Q: The target is muconolactone delta-isomerase: MEFLVRVDGADVYDLPDDEATALIEKERERGRELMEDGIIQDFWRIPGKPVNIGIWSASDVDALEEALTSLPVWSYADIDVTPLASHPMTE

The starting antibody Fv, with heavy (HC) and light (LC) chains each numbered sequentially, is: VH: QVQLVQSGAEVKKPGASVKVSCRASGYTFTSHRISWVRQAPGQGLEWMGWIKANKDRKDYSQKLQGRVTMTTDTSTNTVYMELRTLQSDDTAVYYCARIRSRGWSDNEEDLRAVWGQGTTVTVSS VL: DVVMTQSPLSLPVTLGQPASISCRSSQSLLEQFGNNLHNWFQQGPGQSPRRLIYKNVPDRSGVPDRFSGSGSGTDFTLKISRVEAEDVGVYYCMQDRHGRYTFGGGTKVEIK

The two are predicted to dock like this:
């Protein structure tokens, strides 16, 4: 199943600079693991904003939730998920 | 339209507690911080703290840490501020405010600061 | 906590003339995306405050064009290009860059 995932990490910048940098580094490492596992298919930064939009693949909503809660920024992030269905044009 | 509507005036004795409510409407309540700001008679504005319902995040001013508790009720989009162990110098108008703008939002309502009408709390013997 | 210092504390003004209020913070308000997390509020007599300027840009609440904000880092200025009678009141700067927000002491604007 595919999901449109929007991750807003603005609240991370309220941390002291060294803590924010460390958390962002951990977030990027976890993100690479999720890409290698095929869970994150693609993602993009919204220019000039601490917001990422991506396509995530998971077997079901519980698997997606597990992947999302594994993000180091989970406690700070506002996350929006939109489930995606097949489009007639791509069948 | 975005609104913050506060509960009515309170008269308290020293040592009591007060709990002021702030009901929000017209925006995504859980995604914005709500600050509490007070103003003693003839004085400036004093920030007390903020709360964000999403992930139950909050921070309080150093001065009020230990005396103030902020909570939310997402079923009614309401923020509560409780101040304990009241003294006469806690006499003030108490405002709730949505101050931090989400400058990355495309929704203009998310970019505006909004203040409640204020709640007068009088602490007298 | 970040100390916000306003100058002047009292500002008598003449209708139709420009006015300027200064605010200095004890720490830089610049964040890593290039924004200065600095606010200007206006409070008329007996009224709730309203925001005029955030991040040197007018608030999206219909702020008159005569108000402008400028500055970076630690030094910030509110300008009124042409003072009107409705501009009387107390003006506060505030920072939301550092976790515990802090206000300036206020500047009282009066028509002389």
């Amino acid at each position: 199943m595919e999901f449109l995932v929007r991750v807003d990490g603005a609240d991370v910048y309220d941390l002291p600079d060294d803590e924010a940098t460390a958390l962002i580094e951990k977030e990027r490492e976890r993100g690479r693991e999720l890409m290698e596992d095929g869970i994150i298919q693609d993602f993009w930064r919204i220019p000039g904003k601490p917001v990422n939009i991506g396509i995530w693949s998971a077997s079901d909503v519980d698997a997606l939730e597990e992947a999302l809660t594994s993000l180091p920024v989970w406690s700070y992030a506002d996350i929006d998920v939109t489930p995606l269905a097949s489009h007639p044009m791509t069948e | 339209q975005v609104q913050l509507v506060q509960s009515g005036a309170e008269v308290k004795k020293p040592g009591a507690s007060v709990k002021v409510s702030c009901r929000a409407s017209g925006y995504t309540f859980t995604s914005h911080r709500i600050s509490w700001v007070r103003q003693a008679p003839g004085q400036g504005l004093e920030w007390m703290g903020w709360i964000k319902a999403n992930k139950d995040r909050k921070d309080y001013s150093q001065k009020l840490q230990g005396r103030v508790t902020m909570t939310t009720d997402t079923s009614t989009n309401t923020v509560y501020m409780e101040l304990r162990t009241l003294q006469s110098d806690d006499t003030a108008v108490y405002y709730c405010a949505r101050i931090r703008s989400r400058g990355w939002s495309d929704n203009e309502e998310d970019l505006r600061a909004v203040w409640g009408q204020g709640t007068t709390v009088t602490v007298s013997s | 906590d970040v100390v916000m210092t306003q100058s002047p504390l009292s500002l008598p003004v003449t209708l139709g003339q420009p006015a300027s209020i200064s605010c200095r913070s004890s720490q830089s308000l610049l964040e890593q995306f290039g924004n200065n997390l600095h606010n200007w509020f206006q409070q008329g007599p007996g009224q709730s405050p309203r925001r005029l300027i955030y991040k040197n840009v007018p608030d999206r609440s219909g702020v008159p064009d005569r108000f402008s904000g400028s500055g970076s880092g630690t030094d910030f200025t509110l300008k009124i290009s042409r003072v009107e009678a409705e501009d009387v009141g107390v003006y506060y700067c505030m920072q939301d860059r550092h976790g515990r927000y802090t206000f300036g002491g206020g500047t009282k604007v009066e028509i002389k």

A: All structures and binding outcomes here are computational estimates, and none has been measured.

Q: The first round combines HC S31N, N54I and K55I. HC S31 grazes target D78, HC N54 hydrogen-bonds to it, and HC K55 rests against target W74 and S75 while bonding to the W74 and A77 backbone. Is weaker binding expected?

A: Yes, weaker binding is predicted, so the starting design stays. No reliable pose emerges, but isoleucine side chains cannot hydrogen-bond, which may explain the loss.

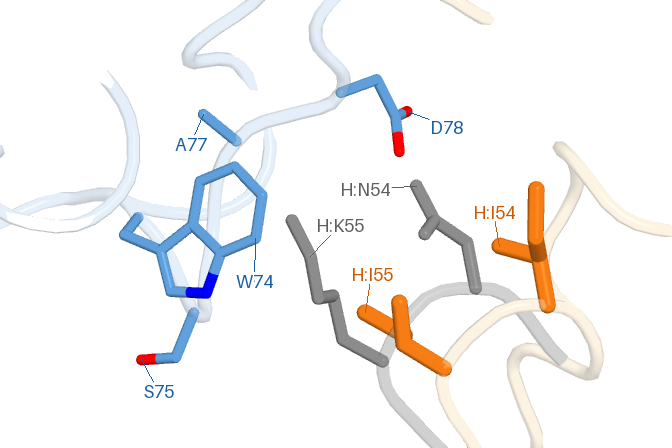
HC K55I and N54I beside target W74, S75, A77 and D78, with old side chains gray, new ones orange and target residues blue. These views use one predicted model apiece and draw its polar contacts as dashes; a bond that most other predictions lack is treated as absent in the text.

Q: If I introduce only HC K55H, replacing that backbone-binding lysine, does binding go down?

A: No, it is predicted to hold about steady, and the mutation is not kept. Histidine makes the same contacts, suggesting that hydrogen bonding matters more here than a full charge. Elsewhere, HC W104 loses touch with target D8.

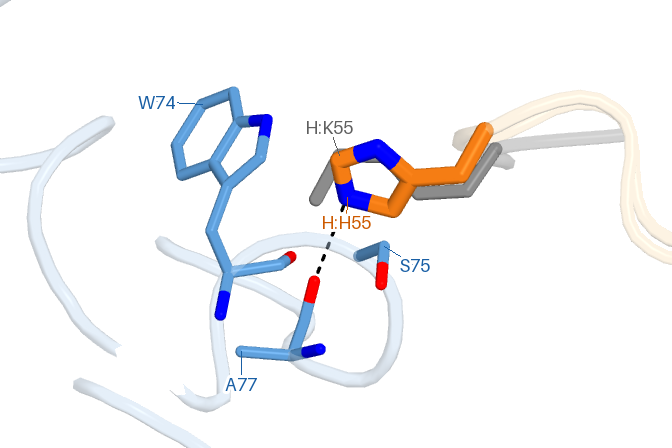
HC K55H beside target W74, S75 and A77.

Q: I'm thinking about HC S31R, K55H and W104F. The first two sites touch the target as before; the tryptophan lies against target R6, D8, K49 and V51 and bonds to the K49 backbone. Worth it?

A: Probably. A gain is predicted, making this the best design so far. HC R31 leans on target D78, hydrogen-bonds to the I79 backbone and forms a salt bridge with D80. HC H55 preserves the backbone bonds, and HC F104 meets target A10, K49 and P50. Arginine's reach into an acidic strand plausibly helps, though its contribution isn't isolated.

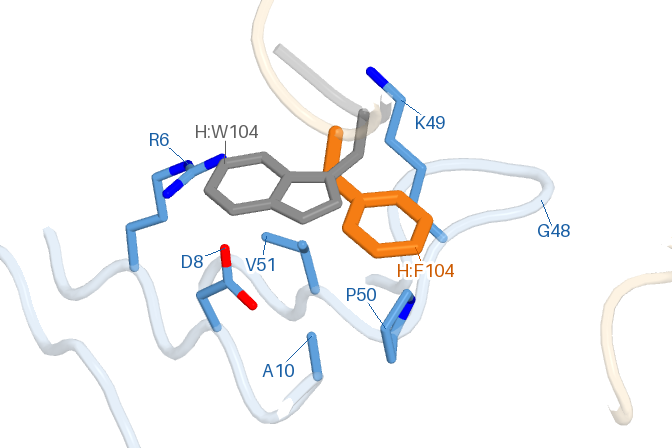
HC W104F among target R6, D8, A10, K49, P50 and V51.

Q: HC N54H, replacing the asparagine bonded to target D78, would impair recognition. True?

A: True, by prediction, so asparagine stays. The variant has no dependable pose; perhaps the larger ring cannot reproduce that bond's geometry.

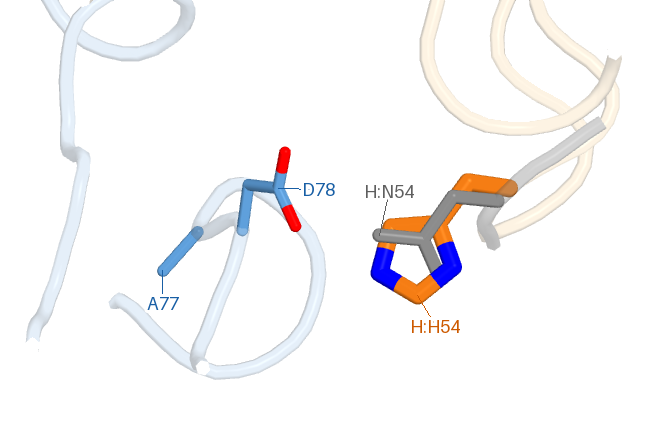
HC N54H near target A77 and D78.

Q: HC R33 forms salt bridges with target D11 and D14. Would one expect HC R33H to bind less well?

A: No, much better binding is expected, and it is carried forward. Histidine hydrogen-bonds to target D14, while HC W50 and R57 gain packing against that aspartate and HC K52 against target D11. A shorter, largely neutral side chain probably lets its neighbors settle closer in a region crowded with positive charge.

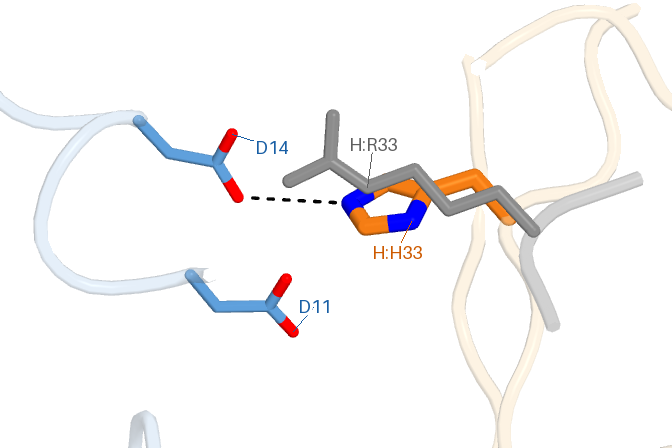
HC R33H with target D11 and D14.

Q: LC H38 has no lasting contact with the target. If I introduce LC H38L, does binding drop?

A: No, predicted binding rises, and leucine is kept. It makes no stable contact either, and LC Q32 loses a hydrogen bond to target Y13, so the contacts don't explain the gain.

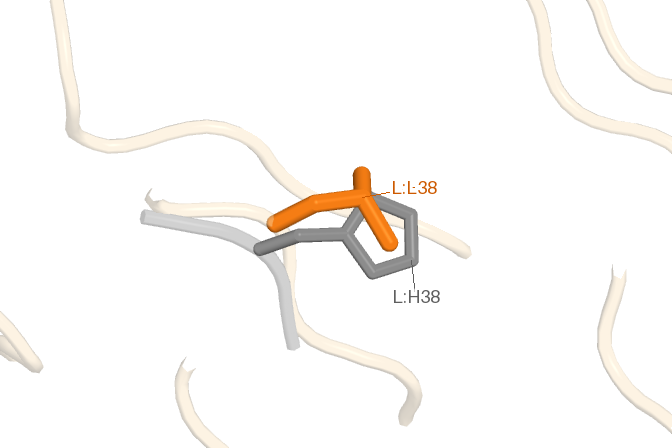
LC H38L, with no target residue near enough to draw.

Q: What about HC R102K and F104K with LC R97M? HC R102 now lies against target Y13, HC F104 against target K49 and P50, and LC R97 pairs with target D17. Worth trying?

A: Probably not; binding is predicted to fall sharply, and the set is dropped. The pose is uncertain. Methionine cannot keep the salt bridge, and HC K104 might repel target K49.

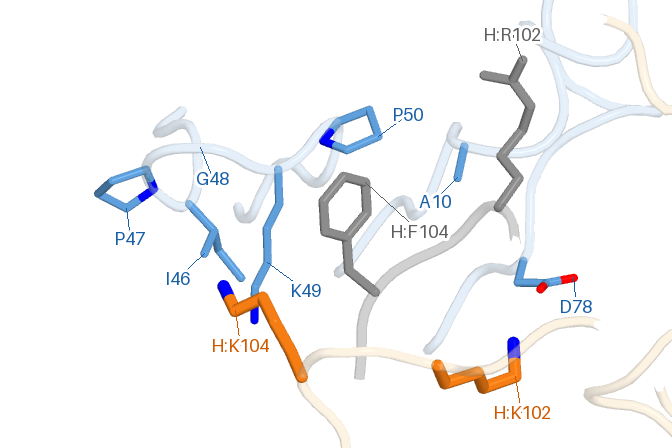
HC F104K and R102K, overlaid on the earlier design's pose, near target A10, G48, K49 and P50.

Q: HC R57 forms salt bridges with target D11 and D14 and touches Y76. HC F104 covers target K49 and P50, and LC F33 covers target Y13, G48 and P50. HC R57H and F104I with LC F33I would impair recognition. True?

A: True, the predicted loss is large, so none is kept. HC H57 still touches target Y76 and bonds to the S75 backbone, but lacks the salt bridges. HC I104 has no stable contact, LC I33 only brushes target G48, and LC Q32 leaves target Y13. These losses apparently outweigh a new bridge from HC R102 to target D14.

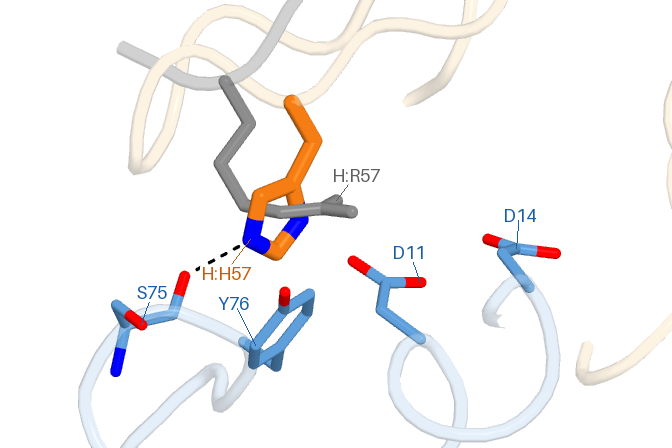
HC R57H with target D11, D14, S75 and Y76.

Q: From those same residues and contacts, is weaker binding expected with HC R57L, HC F104Y and LC F33G?

A: Yes, far weaker binding is predicted, and the best design so far stands. No trustworthy pose is found. Removing the arginine's charge and the LC ring could be responsible, but this round cannot separate the three mutations.

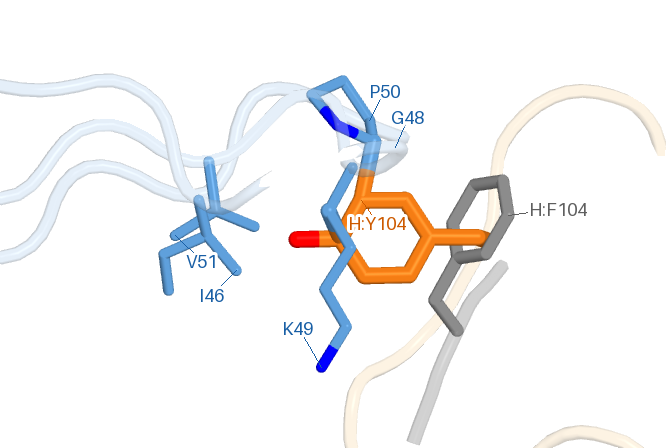
HC F104Y near target I46, G48, K49, P50 and V51.

Q: HC W50 touches target D14, HC K52 bridges target D11 and D78, and HC R102 rests on target Y13. If I introduce HC W50L, K52N and R102K, does binding go down?

A: Yes, modelled binding drops steeply, and all three are discarded. The pose is unresolved, though a short, neutral asparagine seems a poor substitute for a lysine spanning two aspartates.

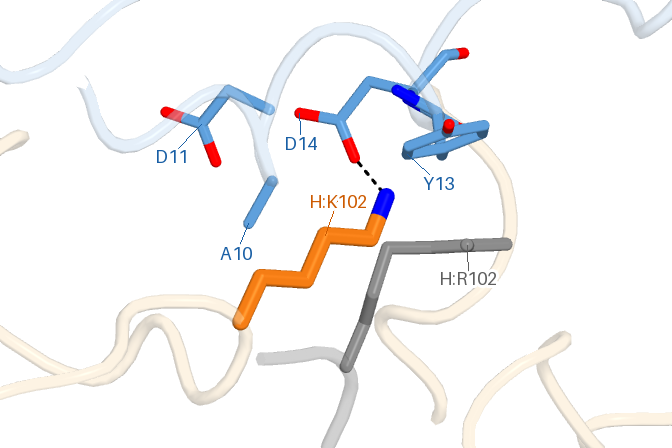
HC R102K near target A10, D11, Y13 and D14.

Q: Consider HC R57F with LC Q32E and F33Y. The arginine pairs with target D11 and D14, both LC residues touch target Y13, and the phenylalanine also reaches target G48 and P50. Worth it?

A: Probably not; a large fall is predicted, so nothing changes. There is no convincing pose to inspect, but removing a positive charge and adding a negative one likely suits this acidic surface badly.

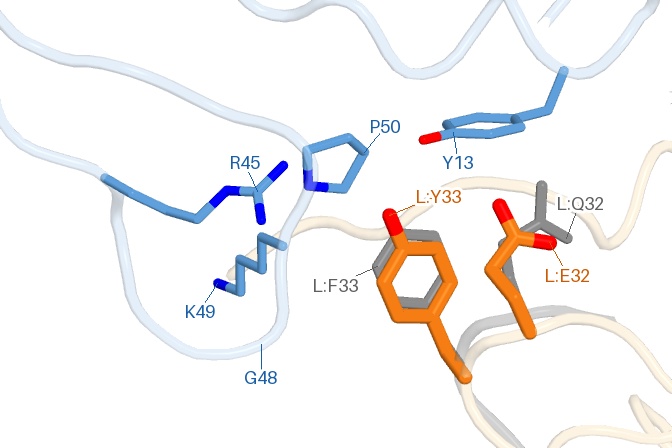
LC F33Y and Q32E, overlaid on the earlier design's pose, near target Y13, R45, G48, K49 and P50.

Q: LC G99 grazes target D14, HC R57 bridges target D11 and D14, and HC R102 touches target Y13. HC R57D and R102K with LC G99N would impair recognition. True?

A: True, and severely in the prediction, so they are left out. The variant cannot be placed reliably. Repulsion between HC D57 and the target's aspartates is a plausible cause, although the other mutations may contribute.

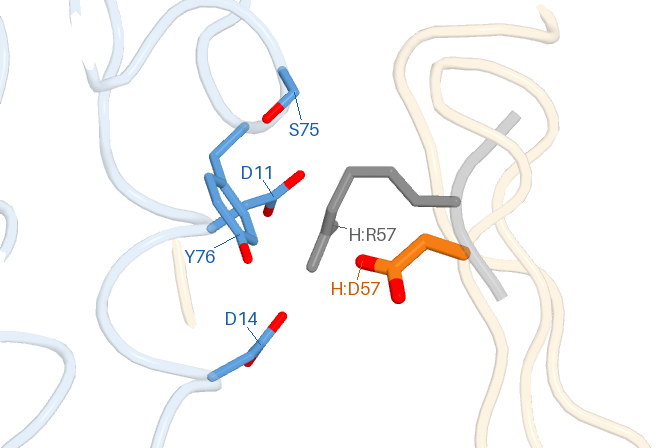
HC R57D with target D11, D14, S75 and Y76.

Q: Would one expect HC F104L alone, removing the ring against target K49 and P50, to bind less well?

A: No, comparable binding is expected, and phenylalanine stays. Leucine makes no lasting contact, but HC R102 gains a bond to the target's Y13 backbone and a salt bridge to D14, while LC Q32 hydrogen-bonds to target Y13. Those gains may offset the lost packing.

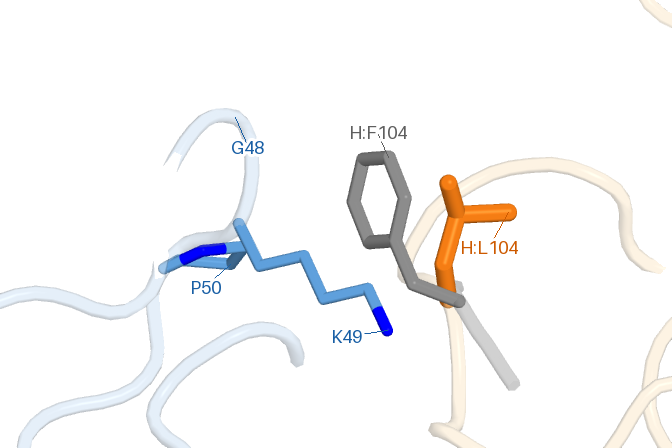
HC F104L beside target G48, K49 and P50.

Q: HC G103 has no stable contact, HC F104 sits on target K49 and P50, and LC Q32 on target Y13. If I introduce HC G103T and F104Y with LC Q32K, does binding go down?

A: No, it is predicted to go up, and all three are kept. HC T103 stays off the target, while HC Y104 retains the packing and adds target A10. LC K32 both touches and hydrogen-bonds to target Y13, despite the positive target R28 nearby. Either added contact might contribute.

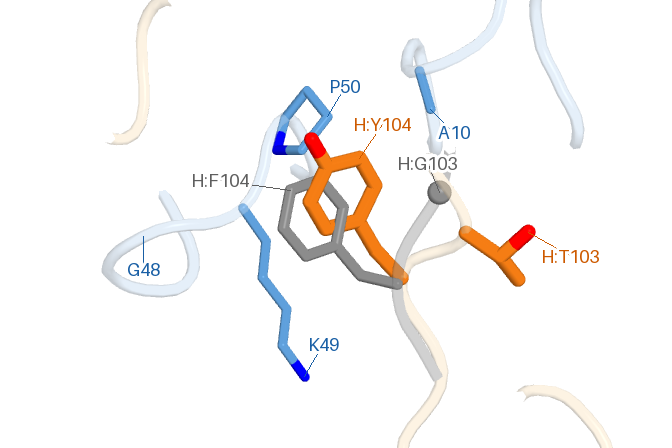
HC F104Y and G103T near target A10, G48, K49 and P50.

Q: HC H33 hydrogen-bonds to target D14. Is going back with HC H33R worth it?

A: Probably not; predicted binding falls a long way, so histidine stays. The salt bridges to target D11 and D14 return, but HC W50, K52 and R57 lose their packing on those residues. This mirrors the earlier swap and suggests that close fit outweighs the extra bridges.

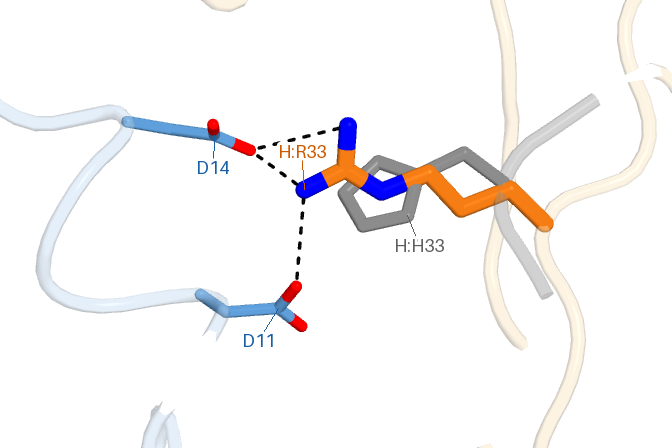
HC H33R with target D11 and D14.

Q: Which design is best overall?

A: The one carrying HC S31R, R33H, K55H, G103T and W104Y with LC Q32K and H38L. It is predicted to bind far better than the start, with a confidently modelled interface.

Its sequence is: VH: QVQLVQSGAEVKKPGASVKVSCRASGYTFTRHHISWVRQAPGQGLEWMGWIKANHDRKDYSQKLQGRVTMTTDTSTNTVYMELRTLQSDDTAVYYCARIRSRTYSDNEEDLRAVWGQGTTVTVSS VL: DVVMTQSPLSLPVTLGQPASISCRSSQSLLEKFGNNLLNWFQQGPGQSPRRLIYKNVPDRSGVPDRFSGSGSGTDFTLKISRVEAEDVGVYYCMQDRHGRYTFGGGTKVEIK

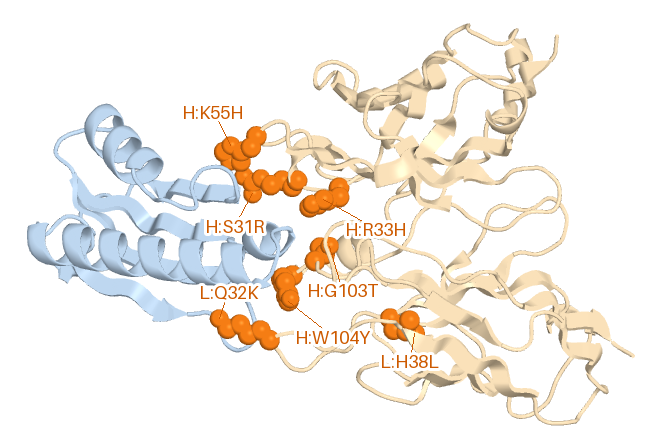
The final complex, with the target pale blue, the binder pale orange and side chains that differ from the start as orange spheres.

Q: What does this target want from a binder?

A: The predictions favor long, positive side chains facing its aspartates: HC K52, R57 and R100 around target D11, D14 and D78, HC R31 at target D80, and LC R97 at target D17. At HC 33, however, they clearly prefer histidine, which seems to let HC W50 and its neighbors pack closely.

They also favor hydrogen-bond donors, with asparagine at HC 54 for target D78 and histidine or lysine at HC 55 for the target's W74 and A77 backbone. The rings of LC F33 and HC Y104 cover the patch around target Y13 and P50, though leucine is tolerated at HC 104, and HC D106 pairs with target K49. Leucine is preferred at LC 38 for unclear reasons.

They argue against arginine at HC 33 and histidine at HC 54. Replacing HC K52, HC R57, HC R102, LC F33 or LC R97 also looks risky, though that evidence comes only from combined mutations.